Engineer: What is the target?

Analyst: It is a CoA-binding domain-containing protein from a Candidatus Lokiarchaeota archaeon, possibly just one domain of it. The site combines helices, a strand and an adjoining stretch of loop.

Engineer: Here is the target sequence: MEARNEEMSFERLFKPKNVLIYDAKPKISFFVDGFIRQGYNLENLYLVSTKVEELLGIKCVKSVDDVPVDSIDLVILSVRRDDLIKELSDLLSRKTIKFIHIFTAGTGEFDEKGAIIEKEIKEILNAYPLTRSIGPNCMGLYCPQGNIAYYSSFPTENENR

And this is the starting design, a 66-residue minibinder: MIFLEFILRTKGYSFDLKFSDDDGKRSKLRIKVKKNGEVIFVMVNDNASDESLELARELMDYLAKR

Predicted starting complex, target first:
């Protein structure tokens, strides 16, 4: 009998051992800035970019295959909508992922194409029951225990006033 | 019925689910979790969905078992 029965553990979301941002590019640099300002251990922050060699002083690799870990606790996926299904499938086939934040715009109820894409995402994720999607339409997370804040106004939003 | 919320409160947790509703416009969903008065998790979604509410329920279940 397998003893590897794992309930979904949110510890990996509260305190991710590593984070991958794909596709890292200037227009989402506020995500990277958030990890820096919260004091996340940047050795465990991986940036994959088809556009830049570094973002905010952090080196990017060009392919998911160049990310030197097999298991990723938190992925932030921001590839182009037209590439999303292919890149999601490729990523899940190549890495073990606990939590994935699909940030790509235009999914869900945005339009008819977005609704189709959201359905396809669900079908893909059904093959990976240990992976949990964050969302849809998630703008970011704040998890101070793990030094996670990639929606820049979290610490100063209404709760401080 | 919120037996789960009661269990969580006895463990020092509080859950705050906020909807910002503008008639006929997108509803933001904010999930804020505190432990003993300190924020431990916030998620902001641009549009509330069944999936985001299911994540909130799974999170509550997880914390209740700890």
């Amino acid at each position: 009998m397998e003893a590897r029965n794992e309930e979904m553990s949110f510890e990996r979301l509260f305190k991710p051992k590593n984070v991958l941002i794909y596709d890292a590019k200037p227009k989402i640099s506020f995500f990277v800035d958030g990890f820096i300002r919260q004091g996340y251990n940047l050795e465990n922050l991986y940036l994959v970019s088809t556009k830049v060699e570094e973002l905010l002083g952090i080196k990017c690799v060009k392919s998911v295959d160049d990310v030197p870990v097999d298991s990723i606790d938190l992925v932030i996926l921001s590839v182009r909508r037209d590439d999303l299904i292919k890149e999601l499938s490729d990523l899940l086939s190549r890495k073990t992922i606990k939590f994935i934040h699909i940030f790509t715009a235009g999914t869900g109820e945005f339009d008819e194409k977005g609704a189709i894409i959201e359905k396809e995402i669900k079908e893909i994720l059904n093959a990976y029951p240990l992976t949990r999607s964050i969302g849809p339409n998630c703008m970011g997370l704040y998890c101070p225990q793990g030094n996670i804040a990639y929606y820049s106004s979290f610490p100063t939003e209404n709760e401080n006033r | 019925m919120i037996f789960l919320e009661f269990i969580l409160r006895t463990k020092g947790y509080s859950f705050d689910l906020k909807f910002s509703d503008d008639d006929g416009k997108r509803s933001k969903l904010r999930i804020k979790v505190k432990k003993n008065g300190e924020v431990i998790f916030v998620m902001v979604n641009d549009n509330a969905s069944d999936e985001s509410l299911e994540l909130a329920r799974e999170l509550m279940d997880y914390l209740a078992k700890r």

How do they meet?

Analyst: The binder's fourth strand forms backbone hydrogen bonds along the target's Met139 to Tyr142, while its helix lies against the target's Phe10 and Phe14. All the structures and changes in binding here come from computation, not measurement.

Engineer: What does L55F/E58D/Y62W do?

Analyst: Predicted binding is stronger, and this design becomes the current lead. All three mutations lie in the binder's helix. Phe55 keeps leucine's contact with the target's Phe10 and adds Arg132 and Ile134, while Asp58 preserves the salt bridge to Arg132. Trp62 covers the target's Phe10, Glu11 and Phe14, where tyrosine met Ser9 and Phe10. Larger rings plausibly bury more of this hydrophobic patch, though no mutation can be credited alone.

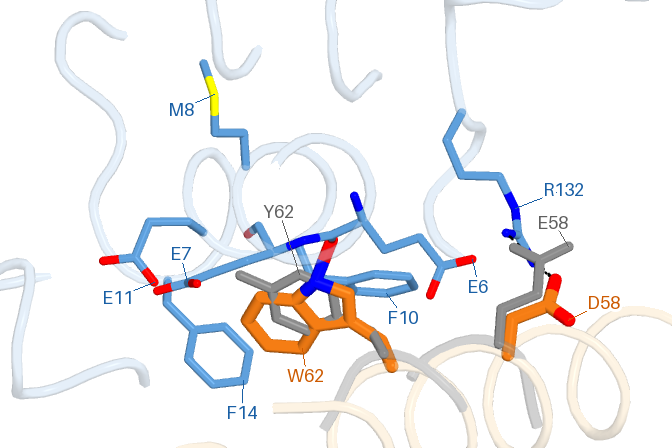
Y62W and E58D near the target's Phe10, Glu11, Phe14 and Arg132, with old side chains gray, new ones orange and target residues blue. Each close-up shows one of several predicted models, with close polar atoms joined by dashes; the text follows the consensus of the predictions, so the two can differ.

Engineer: And K34Y/D46E?

Analyst: The modelled interaction is essentially unchanged, so the current lead stays. Binder position 34, in the third strand, makes no lasting contact with either side chain. In the loop, Glu46 repeats aspartate's backbone hydrogen bond to the target's Asn137 and its contact with Met139. The binder's Glu51 loses its salt bridge to Lys122, at no apparent net cost.

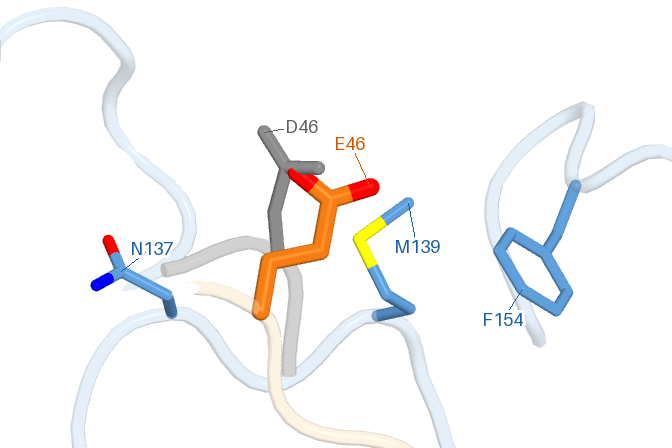
D46E beside the target's Asn137, Met139 and Phe154.

Engineer: How does V42Y/D46E/N47D/E51Y fare?

Analyst: The modelled interaction gets stronger, making this the current lead. Binder Glu51 paired with Lys122 but also sat near the like-charged Glu118. Tyrosine instead settles among the target's Ile102, Ile121, Leu125 and Ile134, which may trade repulsion for hydrophobic burial. On the binder's strand, Tyr42 retains valine's backbone bond to Tyr142 and extends to Pro155. Loop residues Glu46 and Asp47 stay against Asn137, though the first loses Met139 and the second a backbone hydrogen bond. The gain belongs to the set.

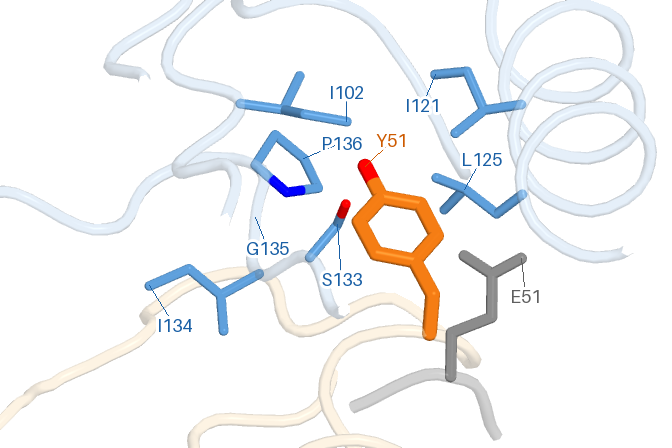
E51Y near the target's Ile102, Ile121, Leu125 and Ile134, with the old binder laid onto the new pose.

Engineer: What about M43I/E46G/Y51F/E54D?

Analyst: Predicted binding is much weaker. Without the hydroxyl, the binder's Phe51 leaves Ile102, Leu125 and Ile134 for a position by Glu118 and Lys122. Shortening helix residue Glu54 to aspartate gives up a salt bridge to Lys122. Ile43 keeps methionine's contacts, and Gly46 keeps the backbone bond to Asn137, although glycine could loosen the loop. Any of these might contribute.

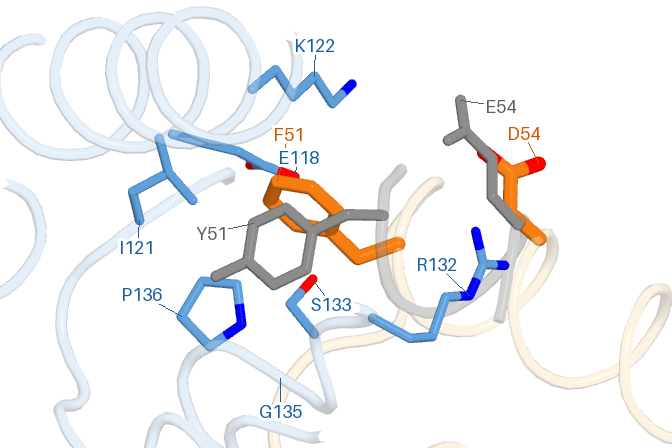
Y51F and E54D with the target's Glu118, Ile121, Lys122 and Arg132.

Engineer: What happens with L59I/K65V?

Analyst: The modelled interaction gets weaker. In the binder's helix, Ile59 touches the target's Phe10 and Phe14 just as leucine did, and Val65 loses only lysine's faint contact with Glu6. Those contacts explain little. Beta-branched residues tend to suit helices poorly, which might matter, and the binder's Asn45 also loses its hydrogen bond to Gly135.

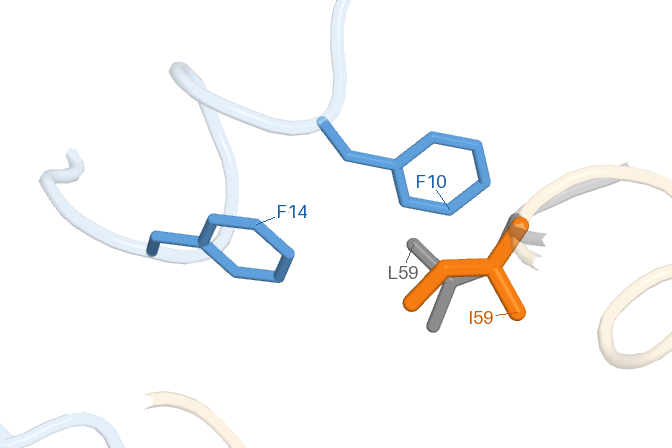
L59I beside the target's Phe10 and Phe14.

Engineer: And G24K/M43I/S49Y/W62I?

Analyst: Predicted binding is far weaker, and the binder has no reliable placement, so I can only reason from the old contacts. Its Trp62 spanned the target's Ser9 to Phe14, a lot for isoleucine to cover. Loop residue Ser49 hydrogen-bonded to Gly135, where tyrosine may be too bulky. Met43 lay against Ile134, Cys138 and Leu141, while Gly24 only grazed Glu109.

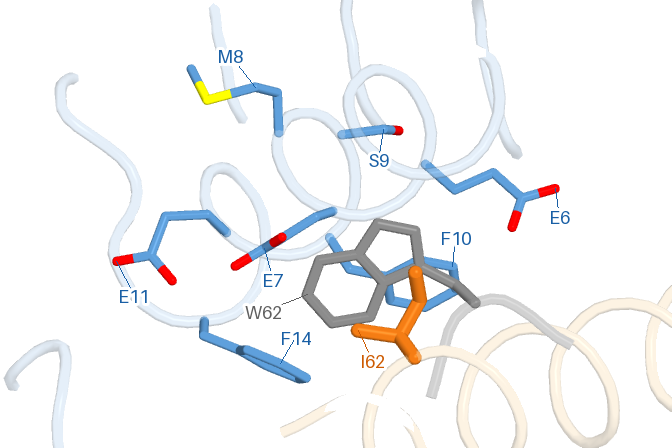
W62I with the target's Ser9, Phe10, Glu11 and Phe14.

Engineer: What does N45A/S52P/L59E give?

Analyst: A much weaker modelled interaction, with no trustworthy pose. The binder's Asn45 hydrogen-bonded to the backbone of Gly135 and Pro136, which an alanine side chain cannot do. Ser52 also bonded to Gly135, and proline removes its hydroxyl and may distort the helix. Glu59 puts a charge where leucine met the target's Phe10 and Phe14. Each is a plausible cause.

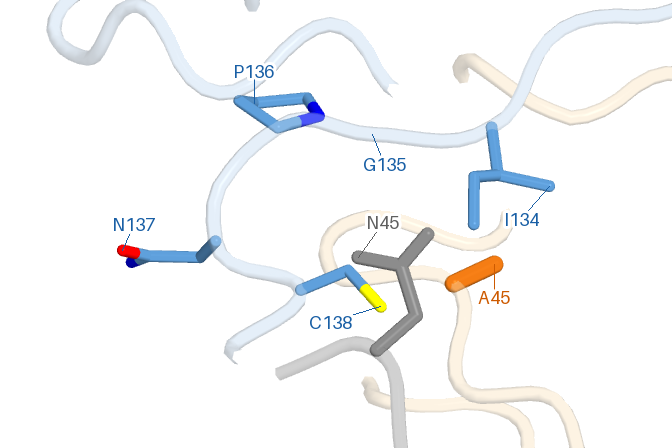
N45A near the target's Gly135, Pro136 and Cys138, with the variant laid onto the earlier design's pose.

Engineer: How about A48V/Y51L?

Analyst: Predicted binding is stronger, and this pair is carried forward in the current lead. The binder's Leu51 gives up tyrosine's reach toward Ile102 and Leu125, resting on Glu118, Ile121, Lys122 and Pro136. Both it and binder Asp50 now make backbone hydrogen bonds to Glu118, so leucine may let the start of the helix sit better. Val48, in the loop, loses alanine's slight touch on Gly135, but an indirect contribution remains possible.

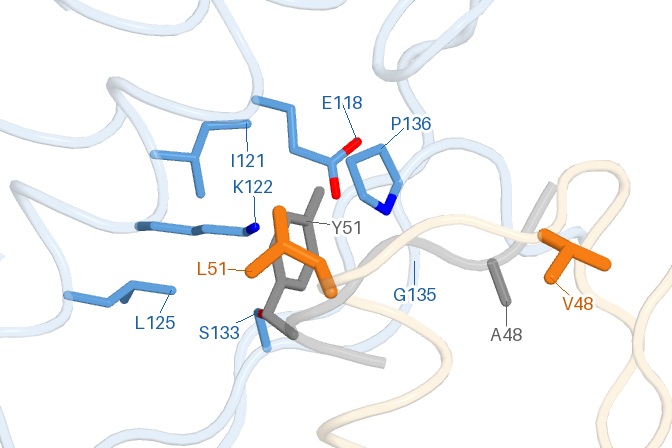
Y51L and A48V near the target's Glu118, Ile121, Lys122 and Pro136.

Engineer: What about N45E/L51Y?

Analyst: The modelled interaction gets much weaker. Binder Glu45 touches Asn137 and Cys138 but loses asparagine's hydrogen bonds to Gly135 and Pro136, probably because a carboxylate cannot donate to backbone carbonyls. Tyr51 meets only Lys122 and Pro136, missing the hydrophobic residues it reached earlier. The binder's Asp50 also lets go of Glu118 and Lys122.

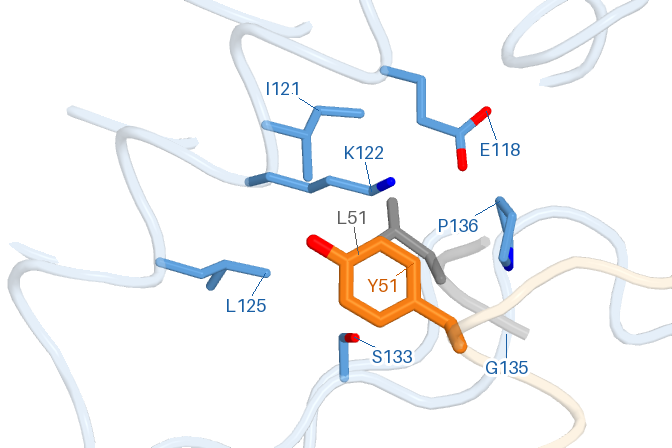
L51Y with the target's Glu118, Ile121, Lys122 and Pro136.

Engineer: And K18R/Y42L/W62F/K65F?

Analyst: Predicted binding is far weaker. The binder's Phe62 retains the target's Ser9 and Phe10 but loses Glu11, Phe14 and tryptophan's hydrogen bond to the Met8 backbone. Leu42 keeps tyrosine's contacts with Tyr142 and Phe154, while binder positions 18 and 65 stay off the interface. The smaller ring at 62, with no hydrogen-bond donor, is the clearest suspect, though it is not isolated.

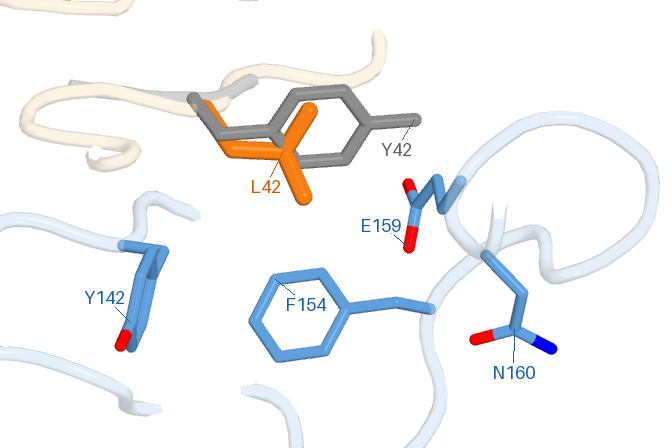
Y42L beside the target's Tyr142 and Phe154.

Engineer: What comes of E46M/D47A/L51F/L59I?

Analyst: The modelled interaction becomes much weaker, and the binder shifts position. Its loop loses the hydrogen bonds to Asn137, with Met46 just brushing Cys138 and Ala47 making no stable contact. Phe51 loses all of leucine's contacts, and Ile59 keeps the target's Phe10 but not Phe14. With everything moving, cause and consequence are hard to separate.

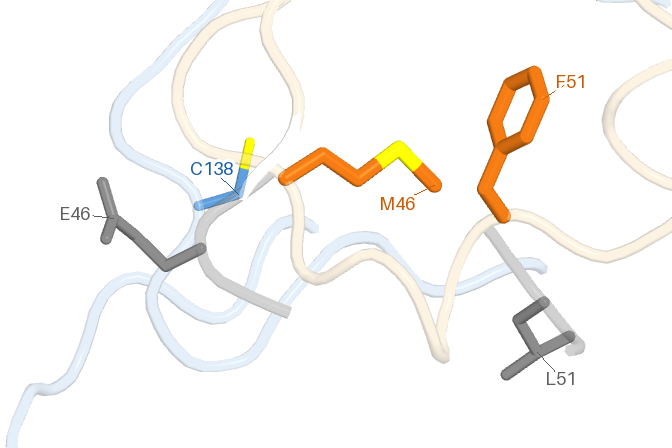
L51F and E46M with the target's Cys138, the old binder laid onto the new pose.

Engineer: How does R26E/K32Y/V44K/F55L do?

Analyst: Predicted binding is much weaker, and no dependable pose emerges. The binder's Val44 made a backbone bond to Met139, and lysine may bring an awkward charge into that strand pairing. Phe55 covered the target's Phe10, Leu13 and Ile134, although leucine served there in the starting design. Loop residue Arg26 lay against Phe110, and Lys32 hardly reached Glu159. The loss cannot be pinned on one mutation.

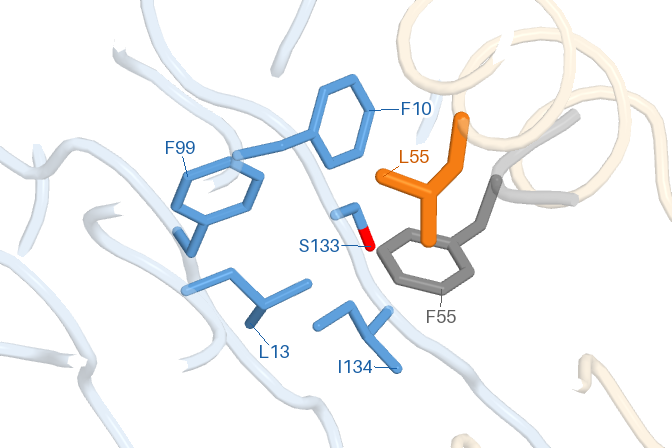
F55L near the target's Phe10, Leu13 and Ile134.

Engineer: What about K34Y/S52T?

Analyst: The modelled interaction gets far weaker, with the binder's placement uncertain. The old contacts don't explain it: binder Lys34 had no persistent partner, and Ser52 only skimmed Gly135. K34Y also appeared earlier in a design with little predicted change.

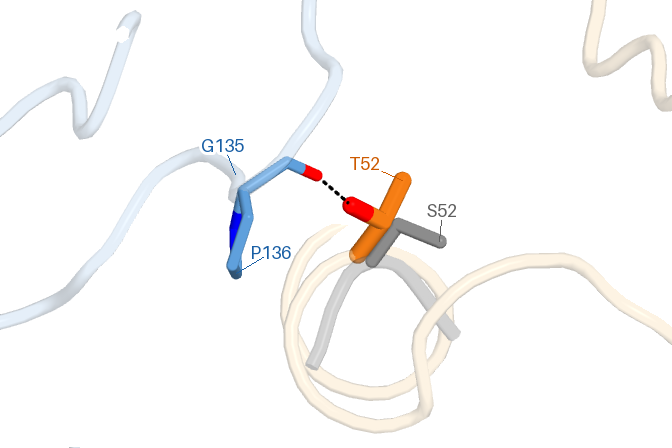
S52T beside the target's Gly135 and Pro136.

Engineer: And K25R/L51Y/S52T?

Analyst: Predicted binding is about the same, and the current lead stands. The binder's Tyr51 exchanges leucine's contacts around Glu118 and Lys122 for Ile102, Leu125 and Ile134, keeping Ile121. Thr52 touches Ile134 and hydrogen-bonds to Gly135, so threonine can fit here. Loop position 25 stays clear of the target, and binder Asp50 loses its salt bridge to Lys122. Gains and losses may cancel.

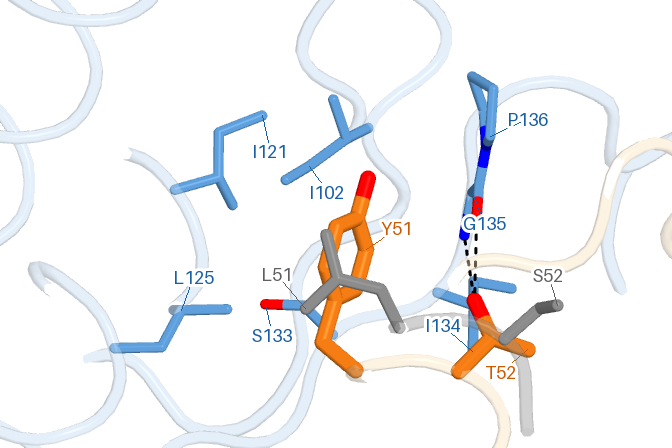
L51Y and S52T with the target's Ile102, Ile121, Leu125, Ile134 and Gly135.

Engineer: What does K25R/V39I/E46F/K65S do?

Analyst: Predicted binding is much weaker, though the contacts change little. Binder Phe46 keeps the backbone bond to Asn137 and the contact with Met139, but no longer rests against Asn137, a polar neighbour that may suit glutamate better. Ile39 meets Tyr142 as valine did. Arg25 and Ser65 merely graze the target's Phe110 and Glu7, and binder Trp62 loses the target's Ser9. The size of the drop is unexplained.

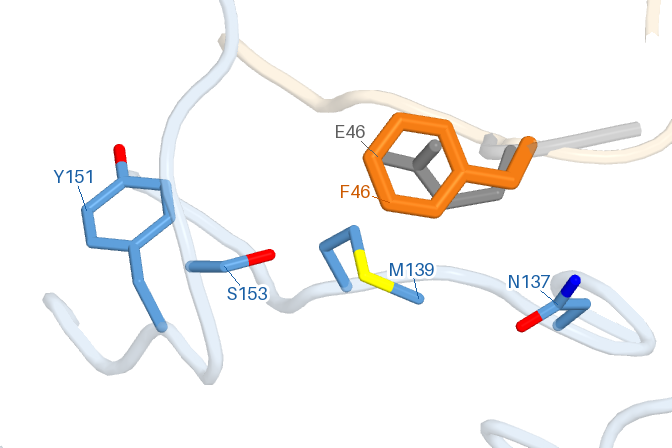
E46F near the target's Asn137, Met139 and Tyr151.

Engineer: And K25R/L51Y?

Analyst: The modelled interaction gets much weaker. Binder Arg25 stays off the target, while Tyr51 lies by Glu118, Ile121 and Pro136 without reaching Ile102, Leu125 or Ile134. The binder's Asn45 loses its bond to Pro136, and Asp50 its bond to Glu118. This design differs from K25R/L51Y/S52T only at 52, so threonine helps in that setting, perhaps by positioning the tyrosine.

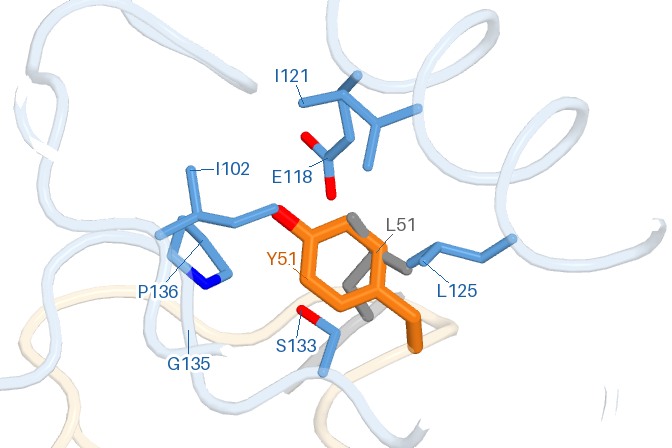
L51Y with the target's Glu118, Ile121, Ser133 and Pro136.

Engineer: Which design is best overall?

Analyst: The one reached with A48V/Y51L. Relative to the start it carries V42Y/D46E/N47D/A48V/E51L/L55F/E58D/Y62W. Its predicted binding is far stronger, and its interface is modelled with confidence.

Its sequence is: MIFLEFILRTKGYSFDLKFSDDDGKRSKLRIKVKKNGEVIFYMVNEDVSDLSLEFARDLMDWLAKR

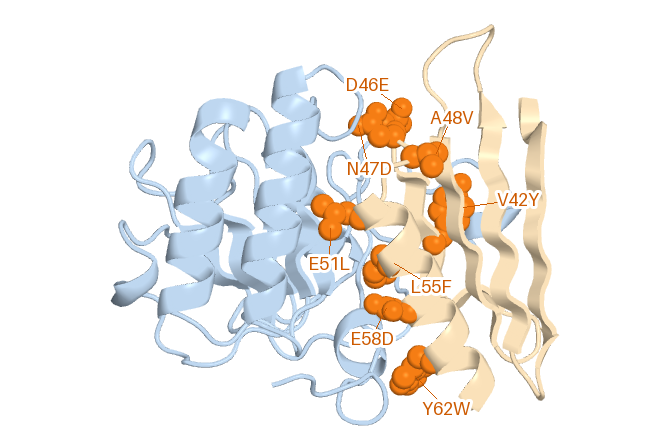
The whole final complex, with the target pale blue, the binder pale orange and the side chains that differ from the start as orange spheres.

Engineer: So what does this target want from a binder?

Analyst: The predictions favor a strand and loop that pair with the target's backbone, through binder Tyr42, Val44 and Glu46, with hydrophobic Phe41 and Met43 alongside. They favor a hydrogen-bond donor such as Asn45 facing Gly135 and Pro136, and polar residues at 46 and 47 beside Asn137.

On the binder's helix, they favor Phe55, Leu59 and Trp62 over the target's Phe10, Leu13 and Phe14, with acidic Asp58 by Arg132 and Asp50 by Lys122. Leucine suits binder position 51, against Ile121 and Pro136, whereas tyrosine there depends on its neighbours.

They disfavor designs that shrink Trp62, replace Asn45, put charge at 44 or 59, or place isoleucine at 43 or 59 or phenylalanine at 51. Those mutations all came with others, so each warning is an inference.